Side-chain swaps in a nanobody against a Bacteroidota response regulator

The target is a response regulator from Bacteroidota, possibly a single domain of it.

Target sequence: MIKKLLCIDDDVTTLMLIKMVTEKASFAKEVVVAMNGKEALAYYENLLNEPASKQADYPRLIFLDLNMPVMNGWEFLEEFVRTYLPQFPDTKVVILSSSANPVDKEKAKLYPIIIGYISKPITADLLKMLVKK

Starting nanobody, numbered sequentially along the chain: QVQLVESGGGSVQAGGSLRLSCAASGVTYRIRAMGWFRQAPGKQREFVAAIDWDINRPYYADSVKGRFTITRDNAKNTMYLQMDSLKPEDTAVYYCNALIDITSPVSQFYWGQGTQVTVSS

Predicted structure:
Amino acid sequence: MIKKLLCIDDDVTTLMLIKMVTEKASFAKEVVVAMNGKEALAYYENLLNEPASKQADYPRLIFLDLNMPVMNGWEFLEEFVRTYLPQFPDTKVVILSSSANPVDKEKAKLYPIIIGYISKPITADLLKMLVKK
Amino acid sequence: QVQLVESGGGSVQAGGSLRLSCAASGVTYRIRAMGWFRQAPGKQREFVAAIDWDINRPYYADSVKGRFTITRDNAKNTMYLQMDSLKPEDTAVYYCNALIDITSPVSQFYWGQGTQVTVSS
Repeated sequence: MIKKLLCIDDDVTTLMLIKMVTEKASFAKEVVVAMNGKEALAYYENLLNEPASKQADYPRLIFLDLNMPVMNGWEFLEEFVRTYLPQFPDTKVVILSSSANPVDKEKAKLYPIIIGYISKPITADLLKMLVKK
Repeated sequence: QVQLVESGGGSVQAGGSLRLSCAASGVTYRIRAMGWFRQAPGKQREFVAAIDWDINRPYYADSVKGRFTITRDNAKNTMYLQMDSLKPEDTAVYYCNALIDITSPVSQFYWGQGTQVTVSS
């Protein structure tokens, strides 16, 4: 069971499903949500202004949707790696995608922080496989 | 403290209607989404319907599409589920769920206690 999961996705249905399946799989102690890349970056910027004890409680895993308004998943990831990853170095990312876009799948290989690429809808069995690794 | 309280459950004959309500109290920041899940005895909890609070956009599970209508009253922090053409397979405990901002531009989920819906043949 991971301590804190950050889900970055604008789709209400996907977010509700993620909550249901993570609870069923006992996947995370805490689940927090940002509904686009801009809100997610603001979360990390605000966290930098917190006491060190609160900064240490950063999400170790991100579920990242690629297709979002305002700031898409790639734009978020580029900025996160450049600006925030040095302060939050144990962060890993799983991409959640509604389509099998081979360009995106190949691009994901360029980021060591990305440890998985999963097709929606997410299932409890898929989450249990991630925990085993 | 955020609390979600469901109401409006009960027993009806097949083909009948019920209206569920879920009121959110203790909300300091904004509601991002609310929705309904249900769990029948011996079955896993399943998604029923949700509403994106800001844009007032509903979403439905295929099994309830065309029969159920989700709405919200922003002034009362309350969500409703109008359930028409009820079938015995709609019998379940219905749980309110909400995604509500906490202290930063991130949100977390809250659950209600559940309300029973029973549909007799």

All structures and binding effects described here are predicted by computation, and none is measured.

Step 1. The swap P105S replaces a proline in the binder's CDR3 loop that rests against target helix residues E39, A42 and Y43. Computed binding goes down sharply, and the proline stays. Serine reaches only E39, although binder W111 gains packing with target E23. The likely cost is the lost nonpolar contact with A42 and Y43, which a polar hydroxyl suits poorly.

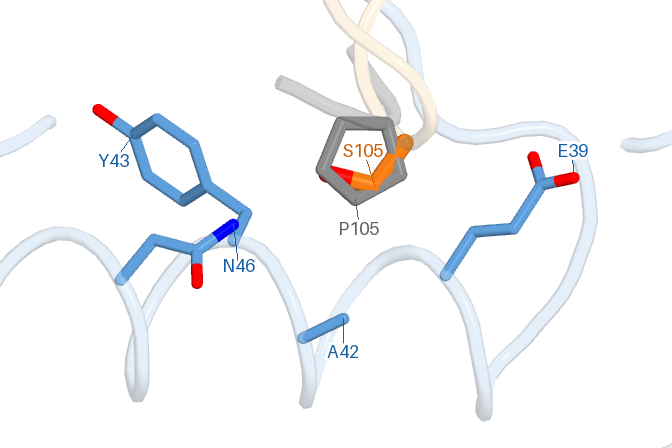
P105S near target E39, A42, Y43 and N46, with the old side chain in gray, the new one in orange and target residues in blue. The close-ups each come from a single predicted structure, whose polar contacts are dashed; a bond that most other predictions lack is treated as absent in the text.

Step 2. S107T alters a CDR3 serine whose backbone hydrogen-bonds to the backbone of target strand residue V33. The predicted effect is strongly negative, and the swap is dropped. The variant cannot be placed reliably on the target. Threonine branches close to the main chain, so its extra methyl may crowd this pairing.

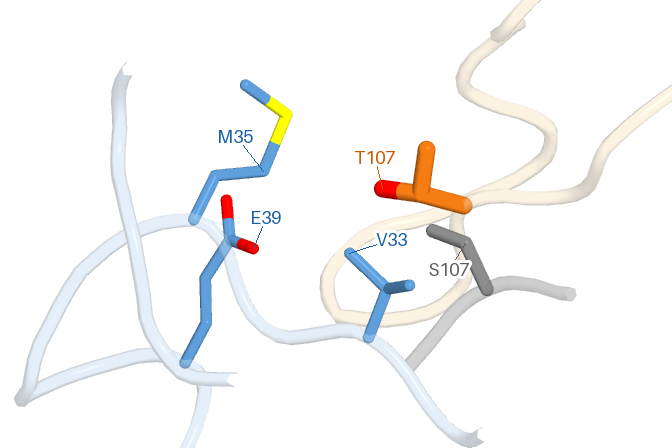
S107T beside target V33, M35 and E39.

Step 3. D101S changes a CDR3 aspartate that has no persistent contact with the target. Computed binding goes up, and this variant becomes the best design so far. Serine makes no lasting contact either, but binder Q108 gains a hydrogen bond to target E30, while binder Q44 stops packing against target K24. The benefit is probably indirect, through loop shape or reduced repulsion from the target's acidic residues.

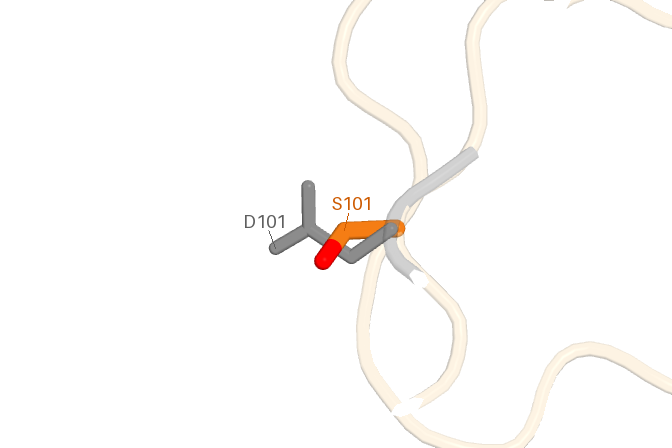
D101S, with no target residue close enough to be drawn.

Step 4. L99I replaces a CDR3 leucine that touches target V33. Computed binding is essentially unchanged, so leucine is retained. Isoleucine keeps V33 and also reaches target helix residues L15 and M16. The two equally sized hydrophobic side chains appear to serve about equally well in this design, despite the wider contact.

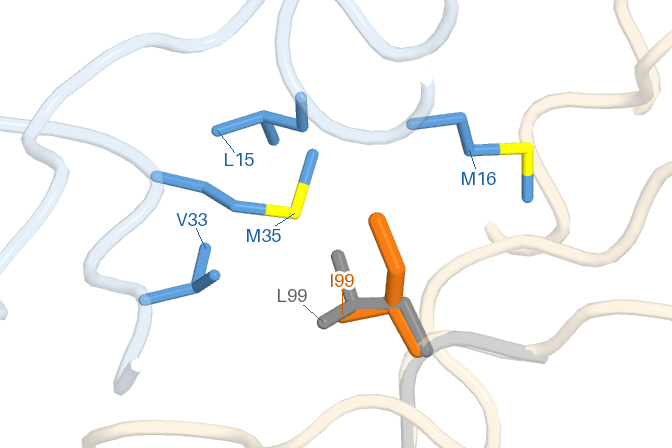
L99I among target L15, M16, V33 and M35.

Step 5. Y59N, S107G and F109V are made together. Binder Y59, in CDR2, touches target T13, S107 pairs with target V33, and CDR3 residue F109 lies against target L15, M16, K19, V31 and V33. The predicted effect is about neutral, and none is carried forward. N59 loses T13, G107 keeps the backbone bond, and V109 touches only M16 and K19, adding a backbone hydrogen bond to K19. Nearby contacts also shift, including a new bond from binder N97 to the target M16 backbone. Gains may offset losses, but the individual effects cannot be separated.

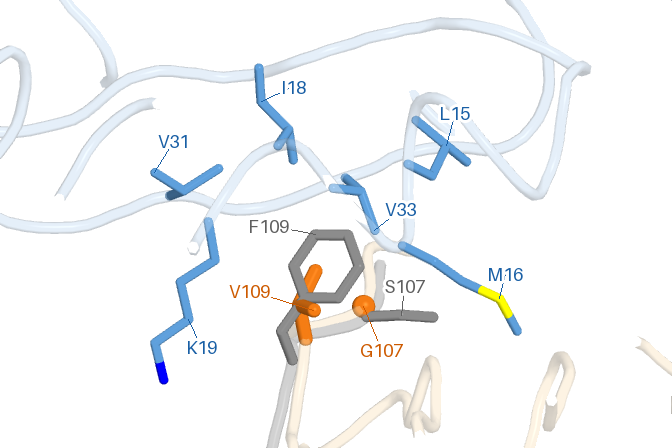
F109V and S107G near target L15, M16, K19, V31 and V33.

Step 6. L99F puts an aromatic ring in place of the binder leucine that contacts target V33. The variant is expected to be a much weaker binder and is discarded. Phenylalanine touches target L15 and M16 but loses V33. The ring is plausibly too bulky for the space between helix and strand.

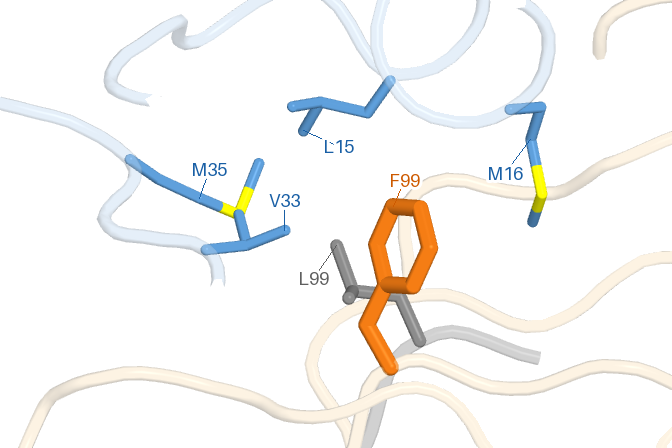
L99F among target L15, M16, V33 and M35.

Step 7. F109R replaces the binder ring that covers target L15, M16, K19, V31 and V33. The swap is computed to be highly unfavorable and is not kept. No dependable binding mode emerges. Arginine would bring a positive charge onto a largely hydrophobic patch beside the positive K19, a likely mismatch.

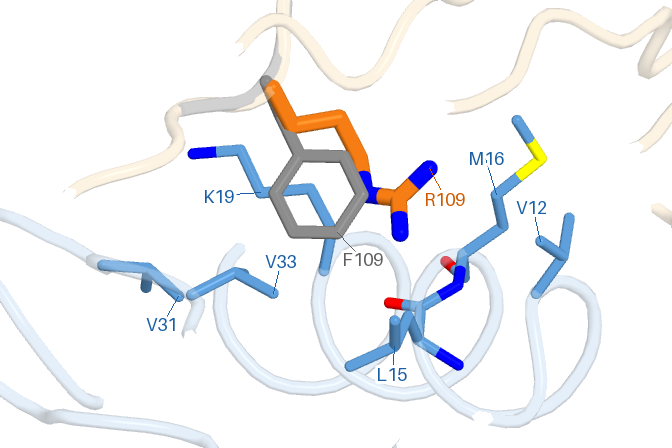
F109R laid onto the earlier design's pose, near target L15, M16, K19, V31 and V33.

Step 8. D52N, L99I and P105A are combined. In the best design so far, CDR2 residue D52 touches target V12, L99 touches target V33, and P105 touches target E39 and A42. The predicted effect is positive, and all three are carried forward. N52 stays on V12, I99 shifts to target L15 and M16, and A105 meets target A42 and Y43. Removing a charge beside V12 and keeping position 105 nonpolar may both help, but no single swap can be credited. L99I alone made little difference in step 4.

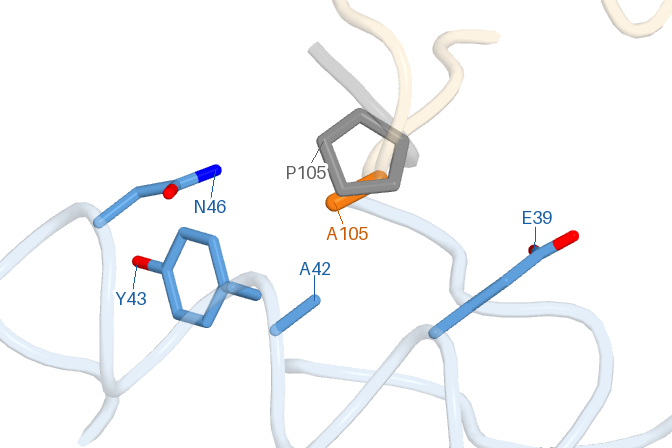
P105A near target E39, A42, Y43 and N46.

Step 9. F109I exchanges the binder phenylalanine, now lying on target L15, K19, V31 and V33, for a branched aliphatic residue. The variant is superior by the score and becomes the best design so far. Isoleucine gives up V31 but holds the rest, and binder I99 now reaches target V12. A more compact hydrophobic side chain may let the loop settle more closely against the helix.

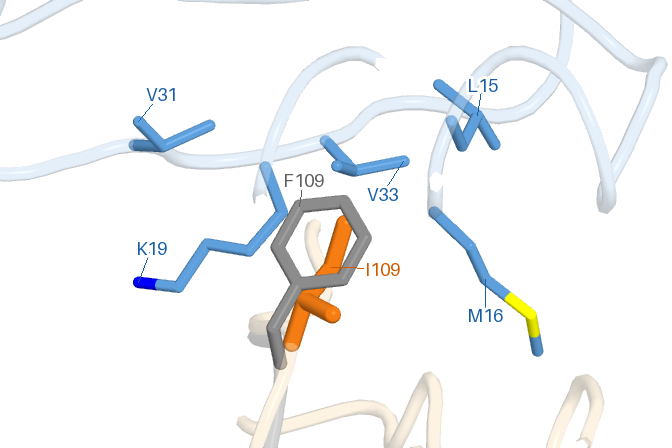
F109I against target L15, M16, K19, V31 and V33.

Step 10. I109L moves the branch point of the binder side chain that touches target L15, K19 and V33. Computed binding goes down, so isoleucine stays. Leucine keeps these contacts and adds target M16, so the contacts do not explain the decline. Branching next to the backbone may better support the loop's shape.

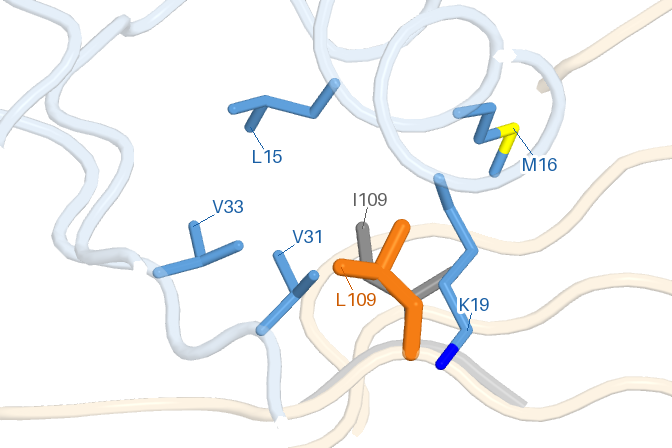
I109L against target L15, M16, K19, V31 and V33.

Step 11. I99L restores the original leucine where the binder's isoleucine contacts target V12, L15 and M16. The predicted effect is large and negative, and I99 is retained. Leucine holds only L15. Binder I109 gains contacts with target M16 and K19, but binder F37, N52 and Y59 lose target M20, V12 and T13, respectively. Since the two residues were about equivalent in step 4, the preference for isoleucine probably depends on the swaps adopted since.

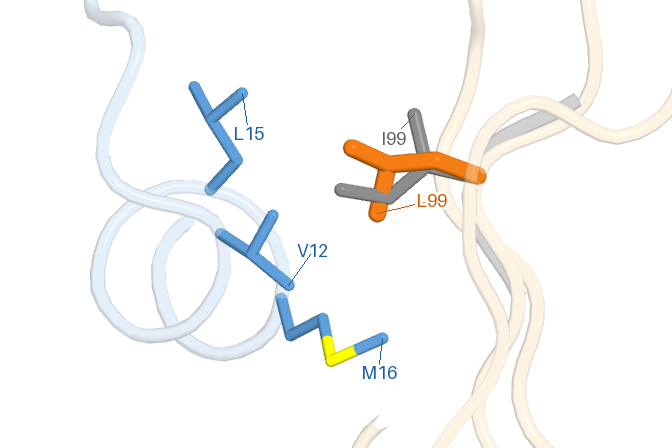
I99L beside target V12, L15 and M16.

Step 12. M34E changes a CDR1 methionine that only grazes target M16. The swap is computed to be unfavorable and is set aside. Glutamate is just as marginal a contact. Binder I109 gains contacts with target M16 and K19, but F37 and Y59 lose target M20 and T13, and W111 loses its hydrogen bond to target E23. This position usually faces a nanobody's core, where a charge could disturb the binding surface from beneath.

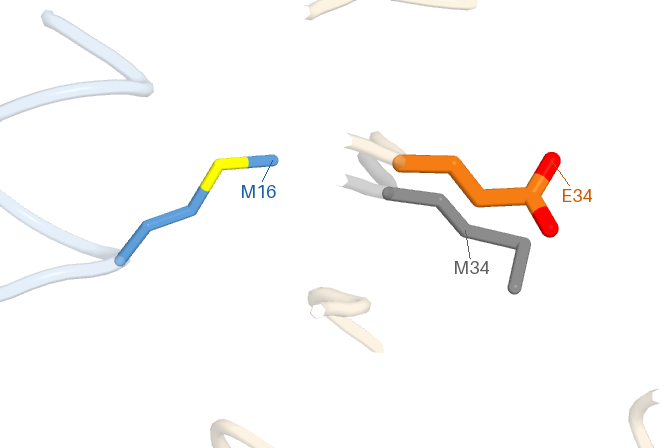
M34E near target M16.

Step 13. R32H, A50V and I99D are introduced together. CDR1 residue R32 lies on target M35 and forms a salt bridge with target E39, CDR2 residue A50 touches target M16, and I99 contacts target V12, L15 and M16. Computed binding falls steeply, and all three are dropped. The prediction yields no trustworthy complex. A lost salt bridge, crowding at M16 or a carboxylate on a hydrophobic patch could each contribute.

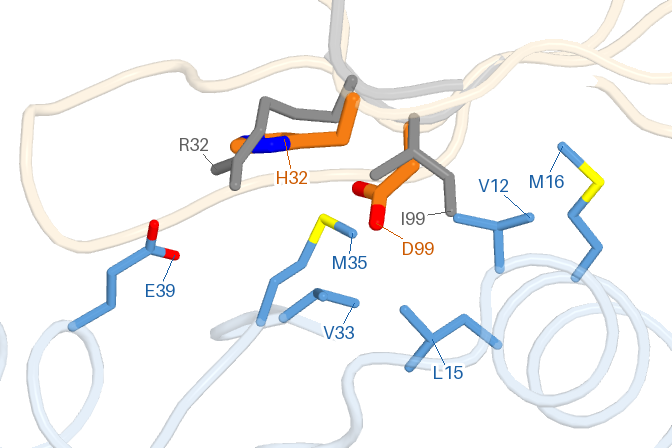
I99D and R32H laid onto the earlier design's pose, near target V12, L15, M16, V33, M35 and E39.

Step 14. R32N replaces the binder arginine that contacts target M35 and E39, with no other swap. The variant is far inferior by the score, so arginine stays. Asparagine keeps M35 but loses the salt bridge, and binder F37, N52 and Y59 lose target M20, V12 and T13. The charge pair likely helps to position the wider interface.

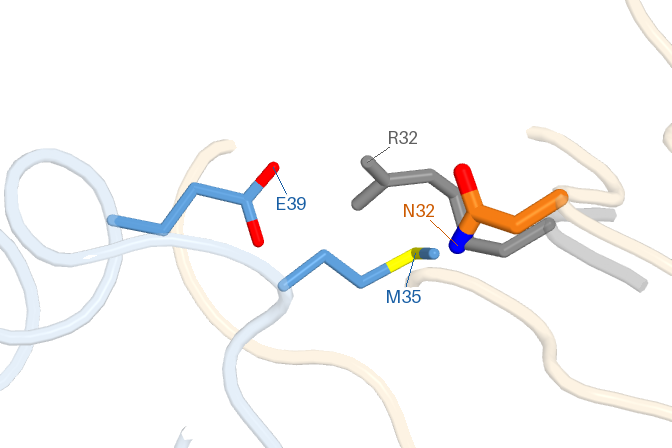
R32N beside target M35 and E39.

Step 15. I109Q places an amide where the binder's isoleucine meets target L15, K19 and V33. A much weaker binder is expected, and the swap is not adopted. Glutamine touches target M16 and K19 and hydrogen-bonds to the M16 backbone, but leaves L15 and V33. Binder I99 loses target V12, and the hydrogen bonds from binder S107 to V33 and W111 to target E23 disappear. The new polar bond apparently cannot replace the hydrophobic anchoring.

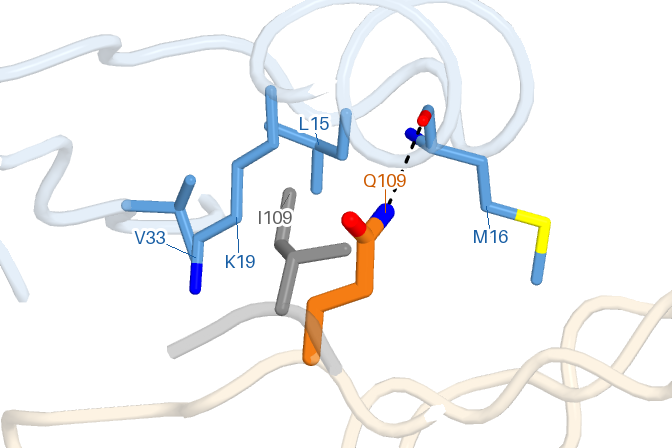
I109Q near target L15, M16, K19 and V33.

The best design overall comes from step 9 and carries D52N, L99I, D101S, P105A and F109I. It has a confidently predicted interface and is expected to be a much stronger binder than the starting nanobody.

Final sequence: QVQLVESGGGSVQAGGSLRLSCAASGVTYRIRAMGWFRQAPGKQREFVAAINWDINRPYYADSVKGRFTITRDNAKNTMYLQMDSLKPEDTAVYYCNAIISITSAVSQIYWGQGTQVTVSS

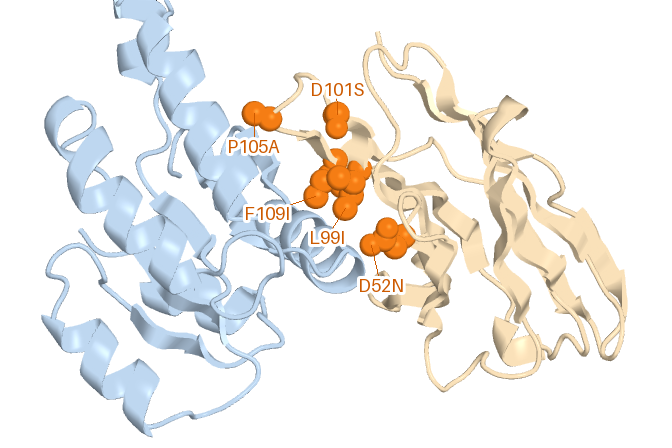
The whole final complex, with the target in pale blue, the binder in pale orange and side chains that differ from the start as orange spheres.

The predictions favor hydrophobic coverage of target V12, L15, M16 and V33 and the aliphatic stem of K19, best supplied by isoleucines at binder positions 99 and 109. They also favor arginine at 32 to pair with target E39, a compact nonpolar residue at 105 against target A42 and Y43, and a small unbranched residue at 107 for backbone pairing with V33. Serine is preferred to aspartate at 101. In the final model, binder F37, F47, A50, N52 and Y59 add packing along the target helix from V12 to M20, while Q44, Q108 and W111 hydrogen-bond to target K24, E30 and E23, though these binder positions are not tested individually.

The predictions argue against charged or polar side chains at binder position 109, an aromatic ring at 99, serine at 105, threonine at 107, glutamate at 34 and loss of the R32 salt bridge. Once both isoleucines are in place, even leucine is disfavored at either position, which suggests that this surface selects for side-chain shape as well as hydrophobicity.